The target was a glutathione S-transferase from Cordycipitaceae, with the sequence: MSLIKFYRANYSSAGITDAVLAELEAAAGHPLATRIDVSLRSDTRAASFLAINPNGHVPALVLPSSGEPLWESAAITLHLGEVHGVAAGLYPDTAEERAQAAKWIVWANVNLPMHARTVARVVPGMSKKDKEEEEEEEGVRRVREMDAETARGELGRLLGVLDKGLEGREYLLERGYTLADTHVWAFMAYIKMLGVDIERWGNVKRWMESVGGREQLKGL

The starting design was an 87-residue minibinder: MRRLTFPEFFQIVMEAIEEGKTEDERIEIAKEKAKERGYELTEEEIEFNRQLFKQFADDPAELALVRAMLIGDPGDEDAEDFDFFNY

Structure prediction before any mutation:
């Protein structure tokens, strides 16, 4: 079997890999992966899944060439870029340009999740309190809200970094659109869903509209 | 008072975007749909909806991605354990 096994779940960061595969499969004109849906916190805790990803997380791949598992969405994007993206014109073929792609992909994975999680704690319906329908002391609520405000400030600074990186450029890399754009764009769609205002960042706004206008990403 | 799950909340946002033509229309539609589910939106939730309407009304690929990530069957247990980053 020559297809990648792609373990994914709804309501997860596996959506980043969904977007990356949408670009690659459109360019290839055929499927590259079989999607295997798993249930978070049940299937992902089972011994069979932990044998694939000992962290119990999605996305996770099993590579057809070796049967080896590969996890971490950043590592997955880098690998798919190298193996499938170069021929598709979606990934650079030199080490230095690949380092520029990896810079943005790693930047997103390292910097965005902790602040996004903190903001999510005050998004209607996302906080643990809302999900469990529990009452909360006023002092605890104020700390949670203060932490979210601090995290919004940090996301604003990070959006400034992204906006500056897009200054005078259509896409993140000089060469044009790559899977670095796909990967970071998918993170940014989630950040927008949290209610973080991106409209004041003109380069980010334009770039998200450009990436989101791609036909193969509209059908996700 | 019953709380909306995030999938329910975002479903209301998507329906309001589709059915309304202005932010004000969308806010009223969202209030009406929440009431149909036994919930009255707070001022904070209304302002949050306004931000989502502003940011998603013209971004169909982003909305489609978020929809695919967020909207499961009614009663889908994984929908209630939303954690984009698996924390």
């Amino acid at each position: 079997m020559s297809l990648i096994k792609f373990y994914r779940a709804n309501y997860s960061s596996a959506g980043i890999t969904d977007a990356v595969l949408a670009e690659l499969e459109a360019a290839a004109g055929h499927p590259l992966a079989t999607r295997i849906d798993v249930s978070l916190r049940s299937d992902t805790r089972a011994a069979s899944f932990l044998a694939i990803n000992p962290n119990g997380h999605v996305p996770a791949l099993v590579l057809p060439s070796s049967g080896e598992p590969l996890w971490e969405s950043a590592a997955i994007t880098l690998h798919l870029g190298e193996v499938h993206g170069v021929a598709a014109g979606l990934y650079p073929d030199t080490a230095e340009e690949r380092a520029q792609a990896a810079k943005w992909i790693v930047w997103a994975n390292v910097n965005l999740p902790m602040h996004a999680r903190t903001v999510a704690r005050v998004v209607p319906g996302m906080s643990k309190k809302d999900k469990e329908e529990e009452e909360e002391e006023e002092g605890v609520r104020r700390v949670r809200e203060m932490d979210a405000e601090t995290a919004r400030g940090e996301l604003g600074r990070l959006l400034g970094v992204l906006d500056k990186g897009l200054e005078g450029r259509e896409y993140l890399l000089e060469r044009g659109y790559t899977l670095a754009d796909t990967h970071v764009w998918a993170f940014m769609a989630y950040i927008k869903m949290l209610g973080v205002d991106i409209e004041r960042w003109g380069n980010v706004k334009r770039w998200m509209e450009s990436v989101g206008g791609r036909e193969q990403l509209k059908g996700l | 008072m019953r709380r909306l799950t995030f999938p329910e909340f975002f479903q209301i946002v998507m329906e309001a975007i589709e059915e309304g033509k202005t932010e004000d229309e969308r806010i009223e539609i969202a209030k009406e749909k929440a009431k149909e589910r036994g919930y009255e939106l707070t001022e904070e939730e209304i302002e949050f909806n306004r931000q989502l309407f502003k940011q998603f009304a013209d971004d169909p690929a982003e909305l489609a991605l978020v929809r695919a990530m967020l909207i499961g069957d009614p009663g889908d247990e994984d929908a209630e354990d939303f954690d984009f980053f698996n924390y």

At the site, the binder's helices covered a largely hydrophobic target surface running from Trp185 to Gly195, which included Lys192 and Met193, and reached the target loop at Val123 to Met126. The binder's acidic, phenylalanine-rich tail ran past target Tyr11, Ser13, Arg41 and His57. Binding was never measured, and all structures and effects described here came from a model that predicts structure. Each round altered the working design, meaning the best binder up to that point, and was compared with it.

Round 1 changed aspartate 83, a tail residue salt-bridged to target Arg41, to asparagine. Predicted affinity was essentially unchanged, and the substitution was not kept. Asn83 only grazed target Tyr11, Ser12 and Arg117, so the lost salt bridge had probably contributed little.

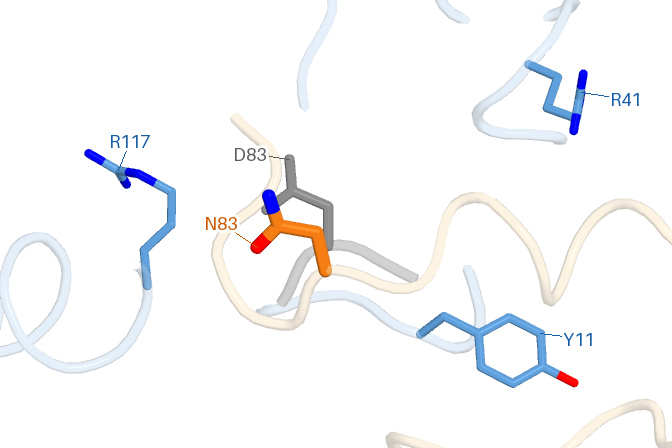
Aspartate 83 to asparagine, with the old side chain in gray, the new one in orange, and target Tyr11, Arg41 and Arg117 in blue. Each close-up shows one of several predicted models, with close polar atoms joined by dashes; the description keeps to bonds found in a majority of the models.

In round 2, aspartate 59 was changed to glutamine. This loop residue had formed a salt bridge with target Lys192 while lying close to target Glu209. Predicted affinity increased sharply, and the variant became the working design. Gln59 made only faint contact with the target, while binder Ala64 settled against target Leu220. Relief of the repulsion from Glu209 probably outweighed the lost bridge, particularly as binder Glu62 also paired with Lys192.

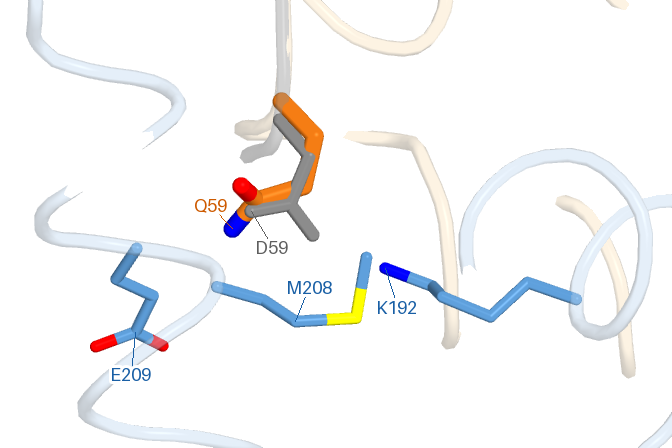
Aspartate 59 to glutamine, beside target Lys192, Met208 and Glu209.

Round 3 converted aspartate 76, a loop residue that brushed target Tyr11, to isoleucine. Predicted affinity decreased, so aspartate stayed. Ile76 packed against Tyr11, but binder Asp78 and Ala79 ceased to, suggesting that the new hydrophobic contact displaced existing ones.

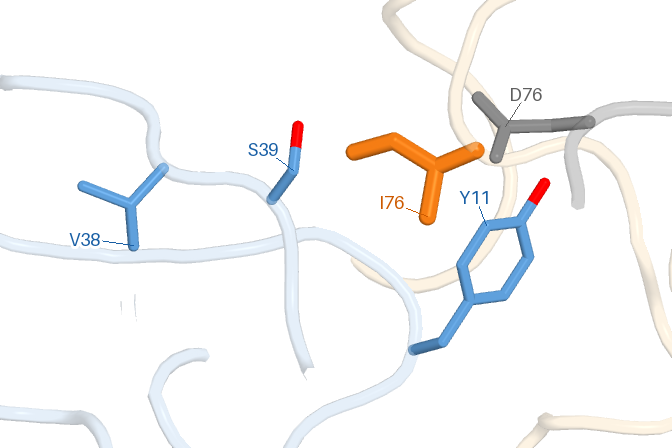
Aspartate 76 to isoleucine, with target Tyr11, Val38 and Ser39.

Phenylalanine 10, which rested on target Met193 from helix 1, was changed to valine in round 4. This made no appreciable difference to predicted affinity and was not adopted. Val10 still reached Met193, so a smaller hydrophobic side chain apparently sufficed.

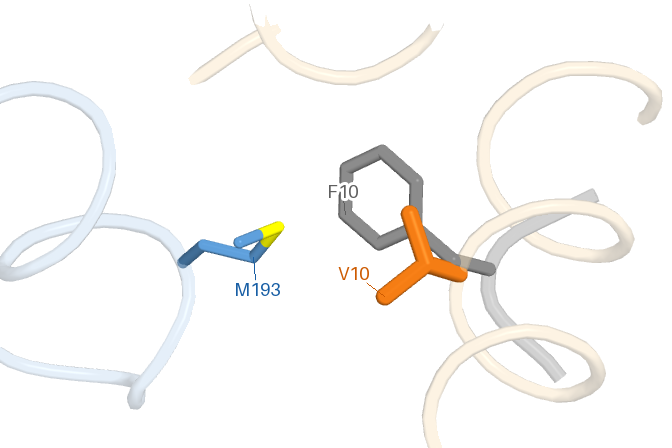
Phenylalanine 10 to valine, next to target Met193.

Round 5 changed alanine 61 to histidine in helix 4, where the alanine had nestled among target Trp185, Gly212, Leu217 and Lys218. The variant was dropped after a decrease in predicted affinity. His61 hydrogen-bonded to the Gly212 backbone and touched target Gly213 and Lys218, but no longer met Trp185 or Leu217. The ring was probably too large for the space the methyl group had filled.

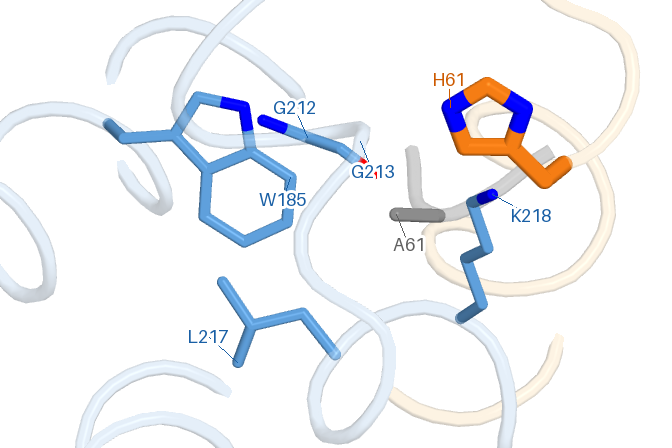
Alanine 61 to histidine, among target Trp185, Gly212, Gly213, Leu217 and Lys218.

In round 6, aspartate 78 was changed to tyrosine. This tail residue had lain against target Tyr11, Ser39 and Leu40, hydrogen-bonding to the Leu40 backbone. Predicted affinity decreased, and aspartate was retained. Tyr78 merely skimmed target Arg45, suggesting that a bulky ring could not replace a short carboxylate beside the target backbone.

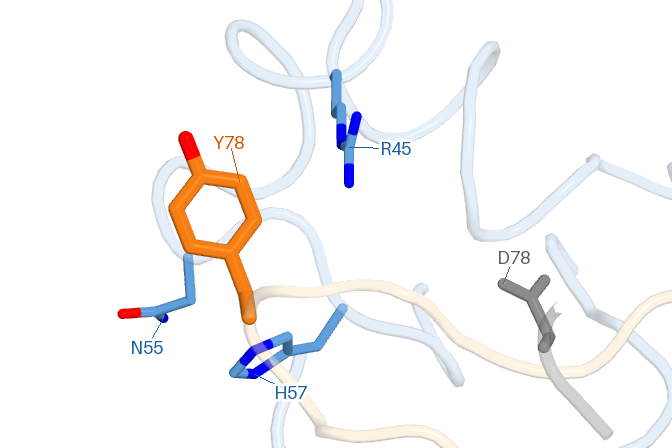
Aspartate 78 to tyrosine, with the old binder overlaid on the new pose near target Arg45, Asn55 and His57.

Round 7 changed the terminal tyrosine 87, whose backbone hydrogen-bonded to target His57, to arginine. Predicted affinity held level, leaving the working design as it was. Arg87 formed a backbone-to-backbone hydrogen bond with target Ser73. Both residues thus engaged through the main chain, which may explain their equivalence.

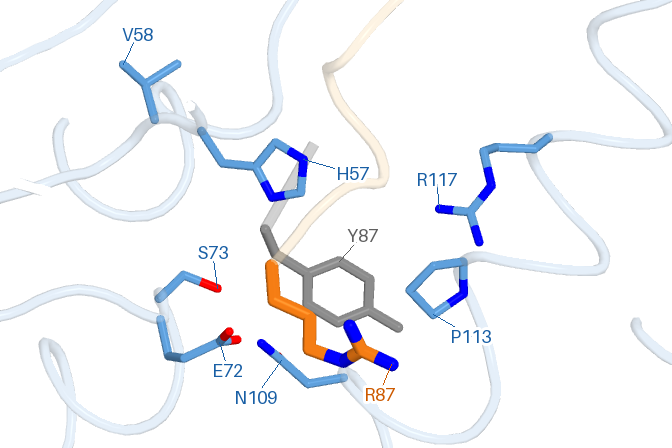
Tyrosine 87 to arginine, near target His57, Glu72, Ser73 and Asn109.

Round 8 combined threonine 42 to glutamate with tyrosine 87 to aspartate. Thr42, in a loop, had no persistent target contact, and Tyr87 had its backbone bond to target His57. Predicted affinity increased, and both substitutions were carried forward. Glu42 found no stable partner in this model, whereas Asp87 hydrogen-bonded to target Ser13, Ser73 and Asn109, despite the nearby negative charge of target Glu72. A compact acceptor among hydroxyl and amide donors was a plausible explanation, although neither substitution was tested alone.

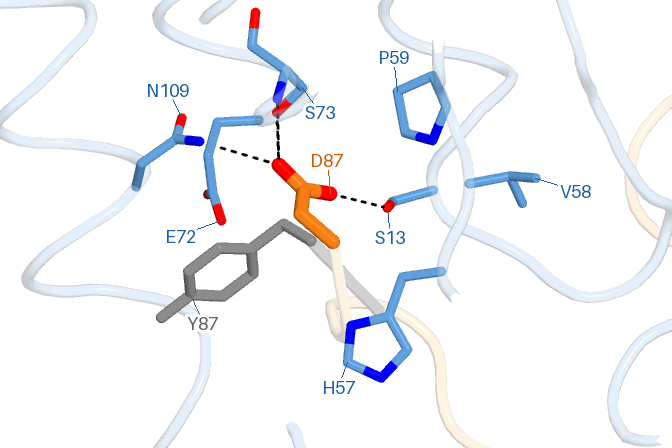
Tyrosine 87 to aspartate, among target Ser13, His57, Glu72, Ser73 and Asn109.

Glutamate 77, a loop residue in marginal contact with target Tyr11, Leu40 and Arg41, was changed to leucine in round 9. With predicted affinity about the same, leucine was not kept. Leu77 leaned on Tyr11, and its backbone hydrogen-bonded to target Lys131, but these added contacts brought no evident benefit.

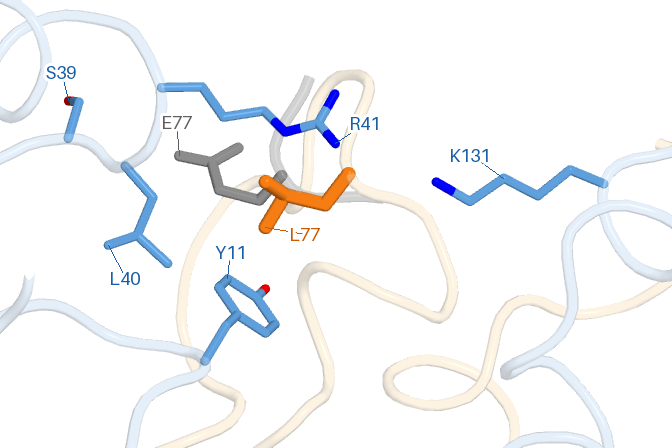
Glutamate 77 to leucine, with target Tyr11, Leu40, Arg41 and Lys131.

Round 10 changed phenylalanine 48 to asparagine. From helix 3, the ring had packed against target Val123, Pro124, Leu194 and Gly195. Predicted affinity decreased, and phenylalanine remained. Asn48 had no lasting contact with the target, probably being too short and polar to span these nonpolar surfaces.

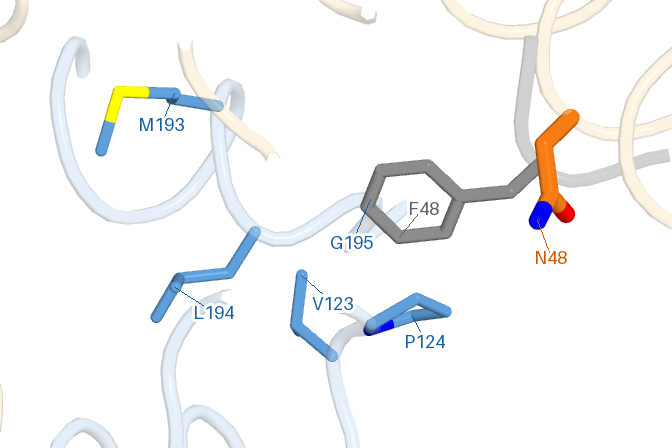
Phenylalanine 48 to asparagine, with target Val123, Pro124, Leu194 and Gly195.

Round 11 paired phenylalanine 6 to lysine with leucine 65 to valine. Phe6, in helix 1, had touched target Val123, Gly125, Met126 and Met193, and Leu65, in helix 4, had touched target Gly15, Trp185, Ala186, Tyr190 and Leu220. Predicted affinity scarcely moved, and the pair was set aside. Lys6 retained only Met126, and Val65 only Trp185 and Leu220. New packing by binder Phe9, Phe10 and Val66 may have compensated.

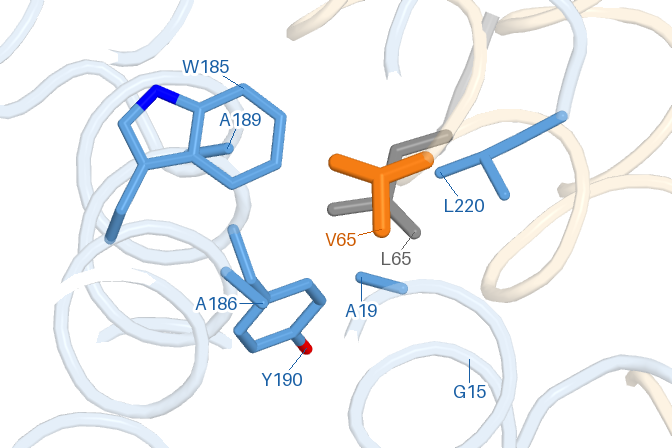
Leucine 65 to valine, with target Gly15, Trp185, Ala186, Tyr190 and Leu220.

In round 12, phenylalanine 6, lying between the target's Val123 loop and Met193, was changed to tyrosine. A decrease in predicted affinity ruled the variant out. Tyr6 preserved the ring's contacts and added a hydrogen bond to the Met193 backbone, but binder Met69 and Gly72 lost contacts with target Tyr11. Accommodating the hydroxyl may have disturbed the fit elsewhere, since the local contacts did not explain the result.

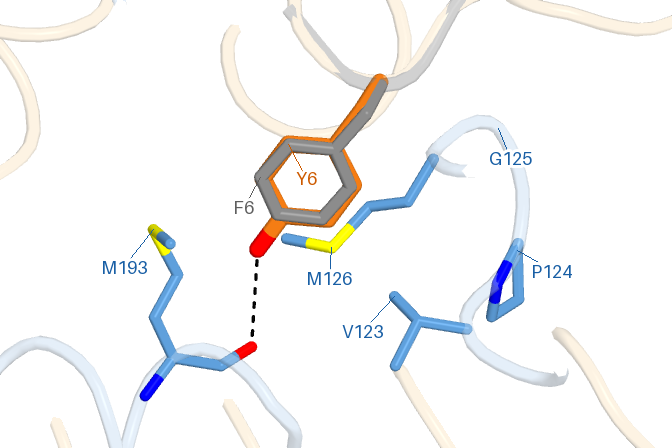
Phenylalanine 6 to tyrosine, beside target Val123, Gly125, Met126 and Met193.

Round 13 changed arginine 3 to lysine and alanine 64 to proline. Arg3, in the N-terminal loop, had formed a salt bridge with target Asp130, and Ala64, in helix 4, had rested on target Leu220. Predicted affinity decreased steeply, and both substitutions were discarded. Lys3 hardly reached Asp130, Pro64 lay against target Lys218, and binder Ala61 lost its packing on target Trp185. Proline may have distorted the helix, but its effect could not be separated from that of the lost bridge.

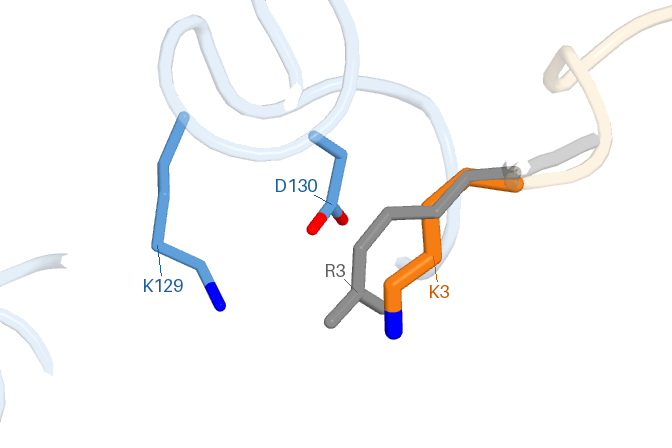
Arginine 3 to lysine, near target Lys129 and Asp130.

Glutamate 62 was changed to threonine in round 14. This helix 4 residue had formed a salt bridge with target Lys192 and packed against target Trp185, Ala189 and Met208. The result was a large decrease in predicted affinity, so glutamate stayed. Thr62 exchanged those contacts for a hydrogen bond to target Glu209. The position appeared to need glutamate's reach and charge, for which a new hydrogen bond from binder Gln59 to Lys192 was no substitute.

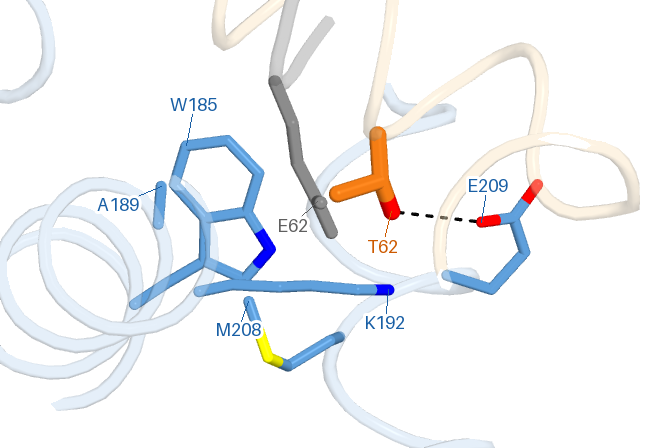
Glutamate 62 to threonine, with target Trp185, Ala189, Lys192, Met208 and Glu209.

Round 15 changed leucine 65, seated against target Gly15, Trp185, Ala186, Tyr190 and Leu220, to isoleucine. Predicted affinity decreased, and leucine was kept. Ile65 held all of these contacts except Tyr190. Valine, also branched at the beta carbon, had lost Tyr190 without a net penalty in round 11, albeit alongside another substitution, so neither branching nor that contact clearly accounted for the decrease.

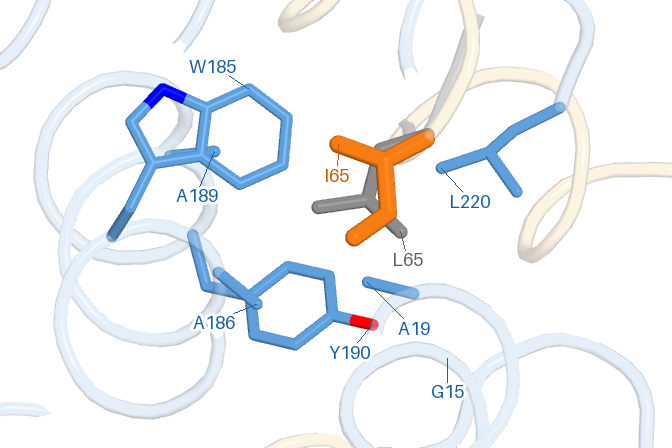
Leucine 65 to isoleucine, with target Gly15, Trp185, Ala186, Tyr190 and Leu220.

Round 16 combined glutamine 51 to histidine with alanine 64 to methionine. Gln51, in helix 3, had touched target Gly195 and hydrogen-bonded to target Asp197, while Ala64 had contacted target Leu220. Together the substitutions decreased predicted affinity, and neither was retained. His51 packed along target Gly195 to Asp197 without that bond, and Met64 gained no partner beyond Leu220. Either larger side chain could have been responsible.

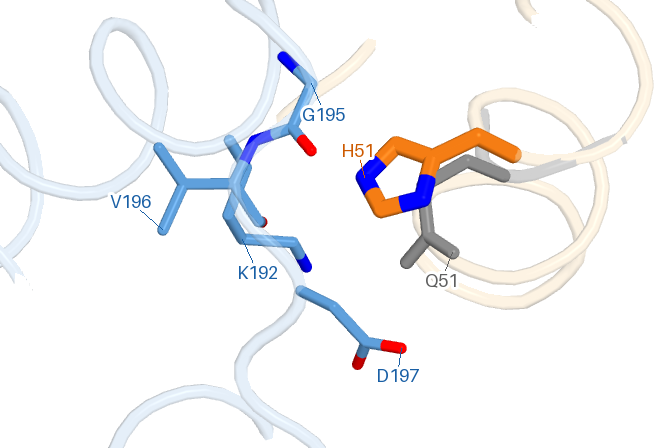
Glutamine 51 to histidine, beside target Gly195, Val196 and Asp197.

In round 17, glutamate 45 was changed to alanine and glycine 72 to serine. Glu45, in helix 3, had leaned on target Pro124, and the loop backbone at Gly72 had hydrogen-bonded to target Tyr11. Predicted affinity decreased, and the pair was rejected. The binder shifted on the target, with Ala45 meeting target Gly125 and Ser72 left without a consistent partner. The loop may have depended on glycine's flexibility, although the shorter side chain at position 45 could also have contributed.

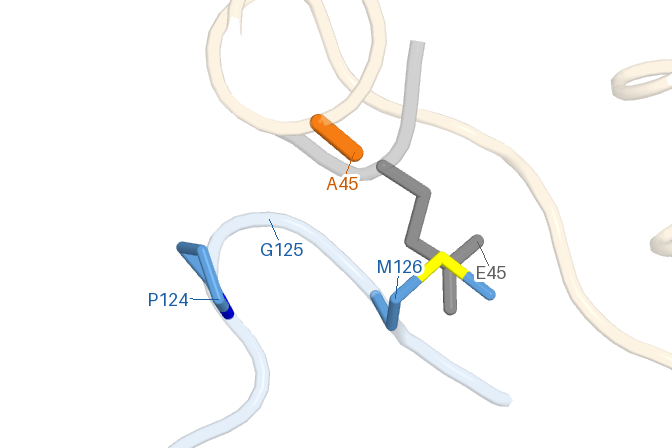
Glutamate 45 to alanine, near target Pro124, Gly125 and Met126.

Round 18 changed glutamine 55 to asparagine in helix 3. Gln55 had contacted target Lys192 and Asp197 and hydrogen-bonded to the backbone of target Val196 and Ile198. Predicted affinity increased, and the substitution entered the working design. Asn55 kept the Val196 bond and the Lys192 contacts, and bonded to the backbone of Lys192 in place of Ile198. The shorter amide may have matched this stretch of backbone with less conformational freedom to lose.

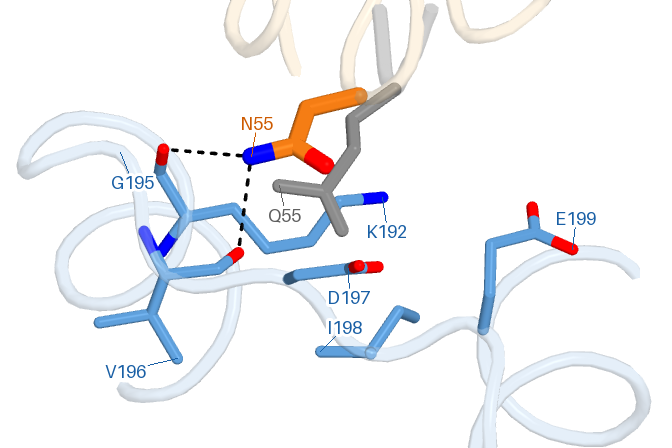
Glutamine 55 to asparagine, with target Lys192, Val196, Asp197 and Ile198.

The best design overall carried threonine 42 to glutamate, glutamine 55 to asparagine, aspartate 59 to glutamine and tyrosine 87 to aspartate: MRRLTFPEFFQIVMEAIEEGKTEDERIEIAKEKAKERGYELEEEEIEFNRQLFKNFADQPAELALVRAMLIGDPGDEDAEDFDFFND

Its predicted affinity was far higher than that of the starting design, and its interface was modelled with confidence. In this complex, binder Glu42 formed a salt bridge with target Lys131, a further reason not to credit round 8 to Asp87 alone.

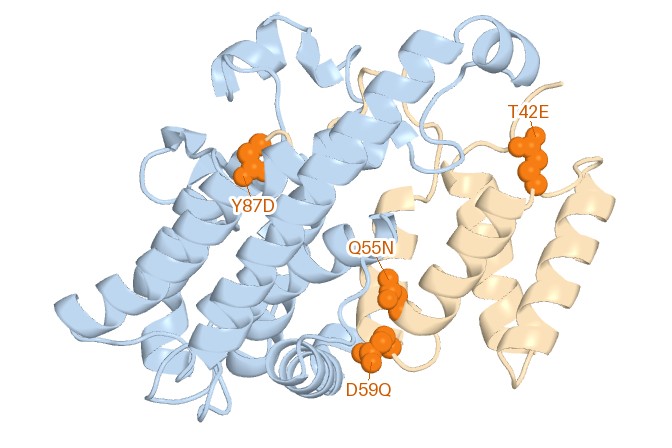
The whole final complex, with the target in pale blue, the binder in pale orange, and side chains that differ from the start as orange spheres.

Taken together, the predictions favored a binder anchored by helices 3 and 4 on the target surface from Trp185 to Gly195. They called for a long acidic side chain at binder position 62 to pair with target Lys192, a large hydrophobic one at 48 to span target Val123 and Leu194, and a small one at 61. Leucine was preferred to isoleucine at 65, a short amide at 55 suited the target backbone, and neutral glutamine at 59 did much better than an acid beside target Glu209. In the tail, they favored aspartate at 78 and, together with glutamate at 42, aspartate at 87 among target Ser13, Ser73 and Asn109. Binder positions 10, 77 and 83 tolerated the substitutions tried.

The predictions argued against bulky rings at binder positions 61 and 78, short polar residues at 48 and 62, tyrosine at 6 and isoleucine at 76. Replacing binder Arg3, Glu45, Gln51, Ala64 or Gly72 was also disfavored, though only in paired substitutions. An added hydrogen bond or hydrophobic contact did not by itself increase predicted affinity, and had to be weighed against what was lost elsewhere in the interface.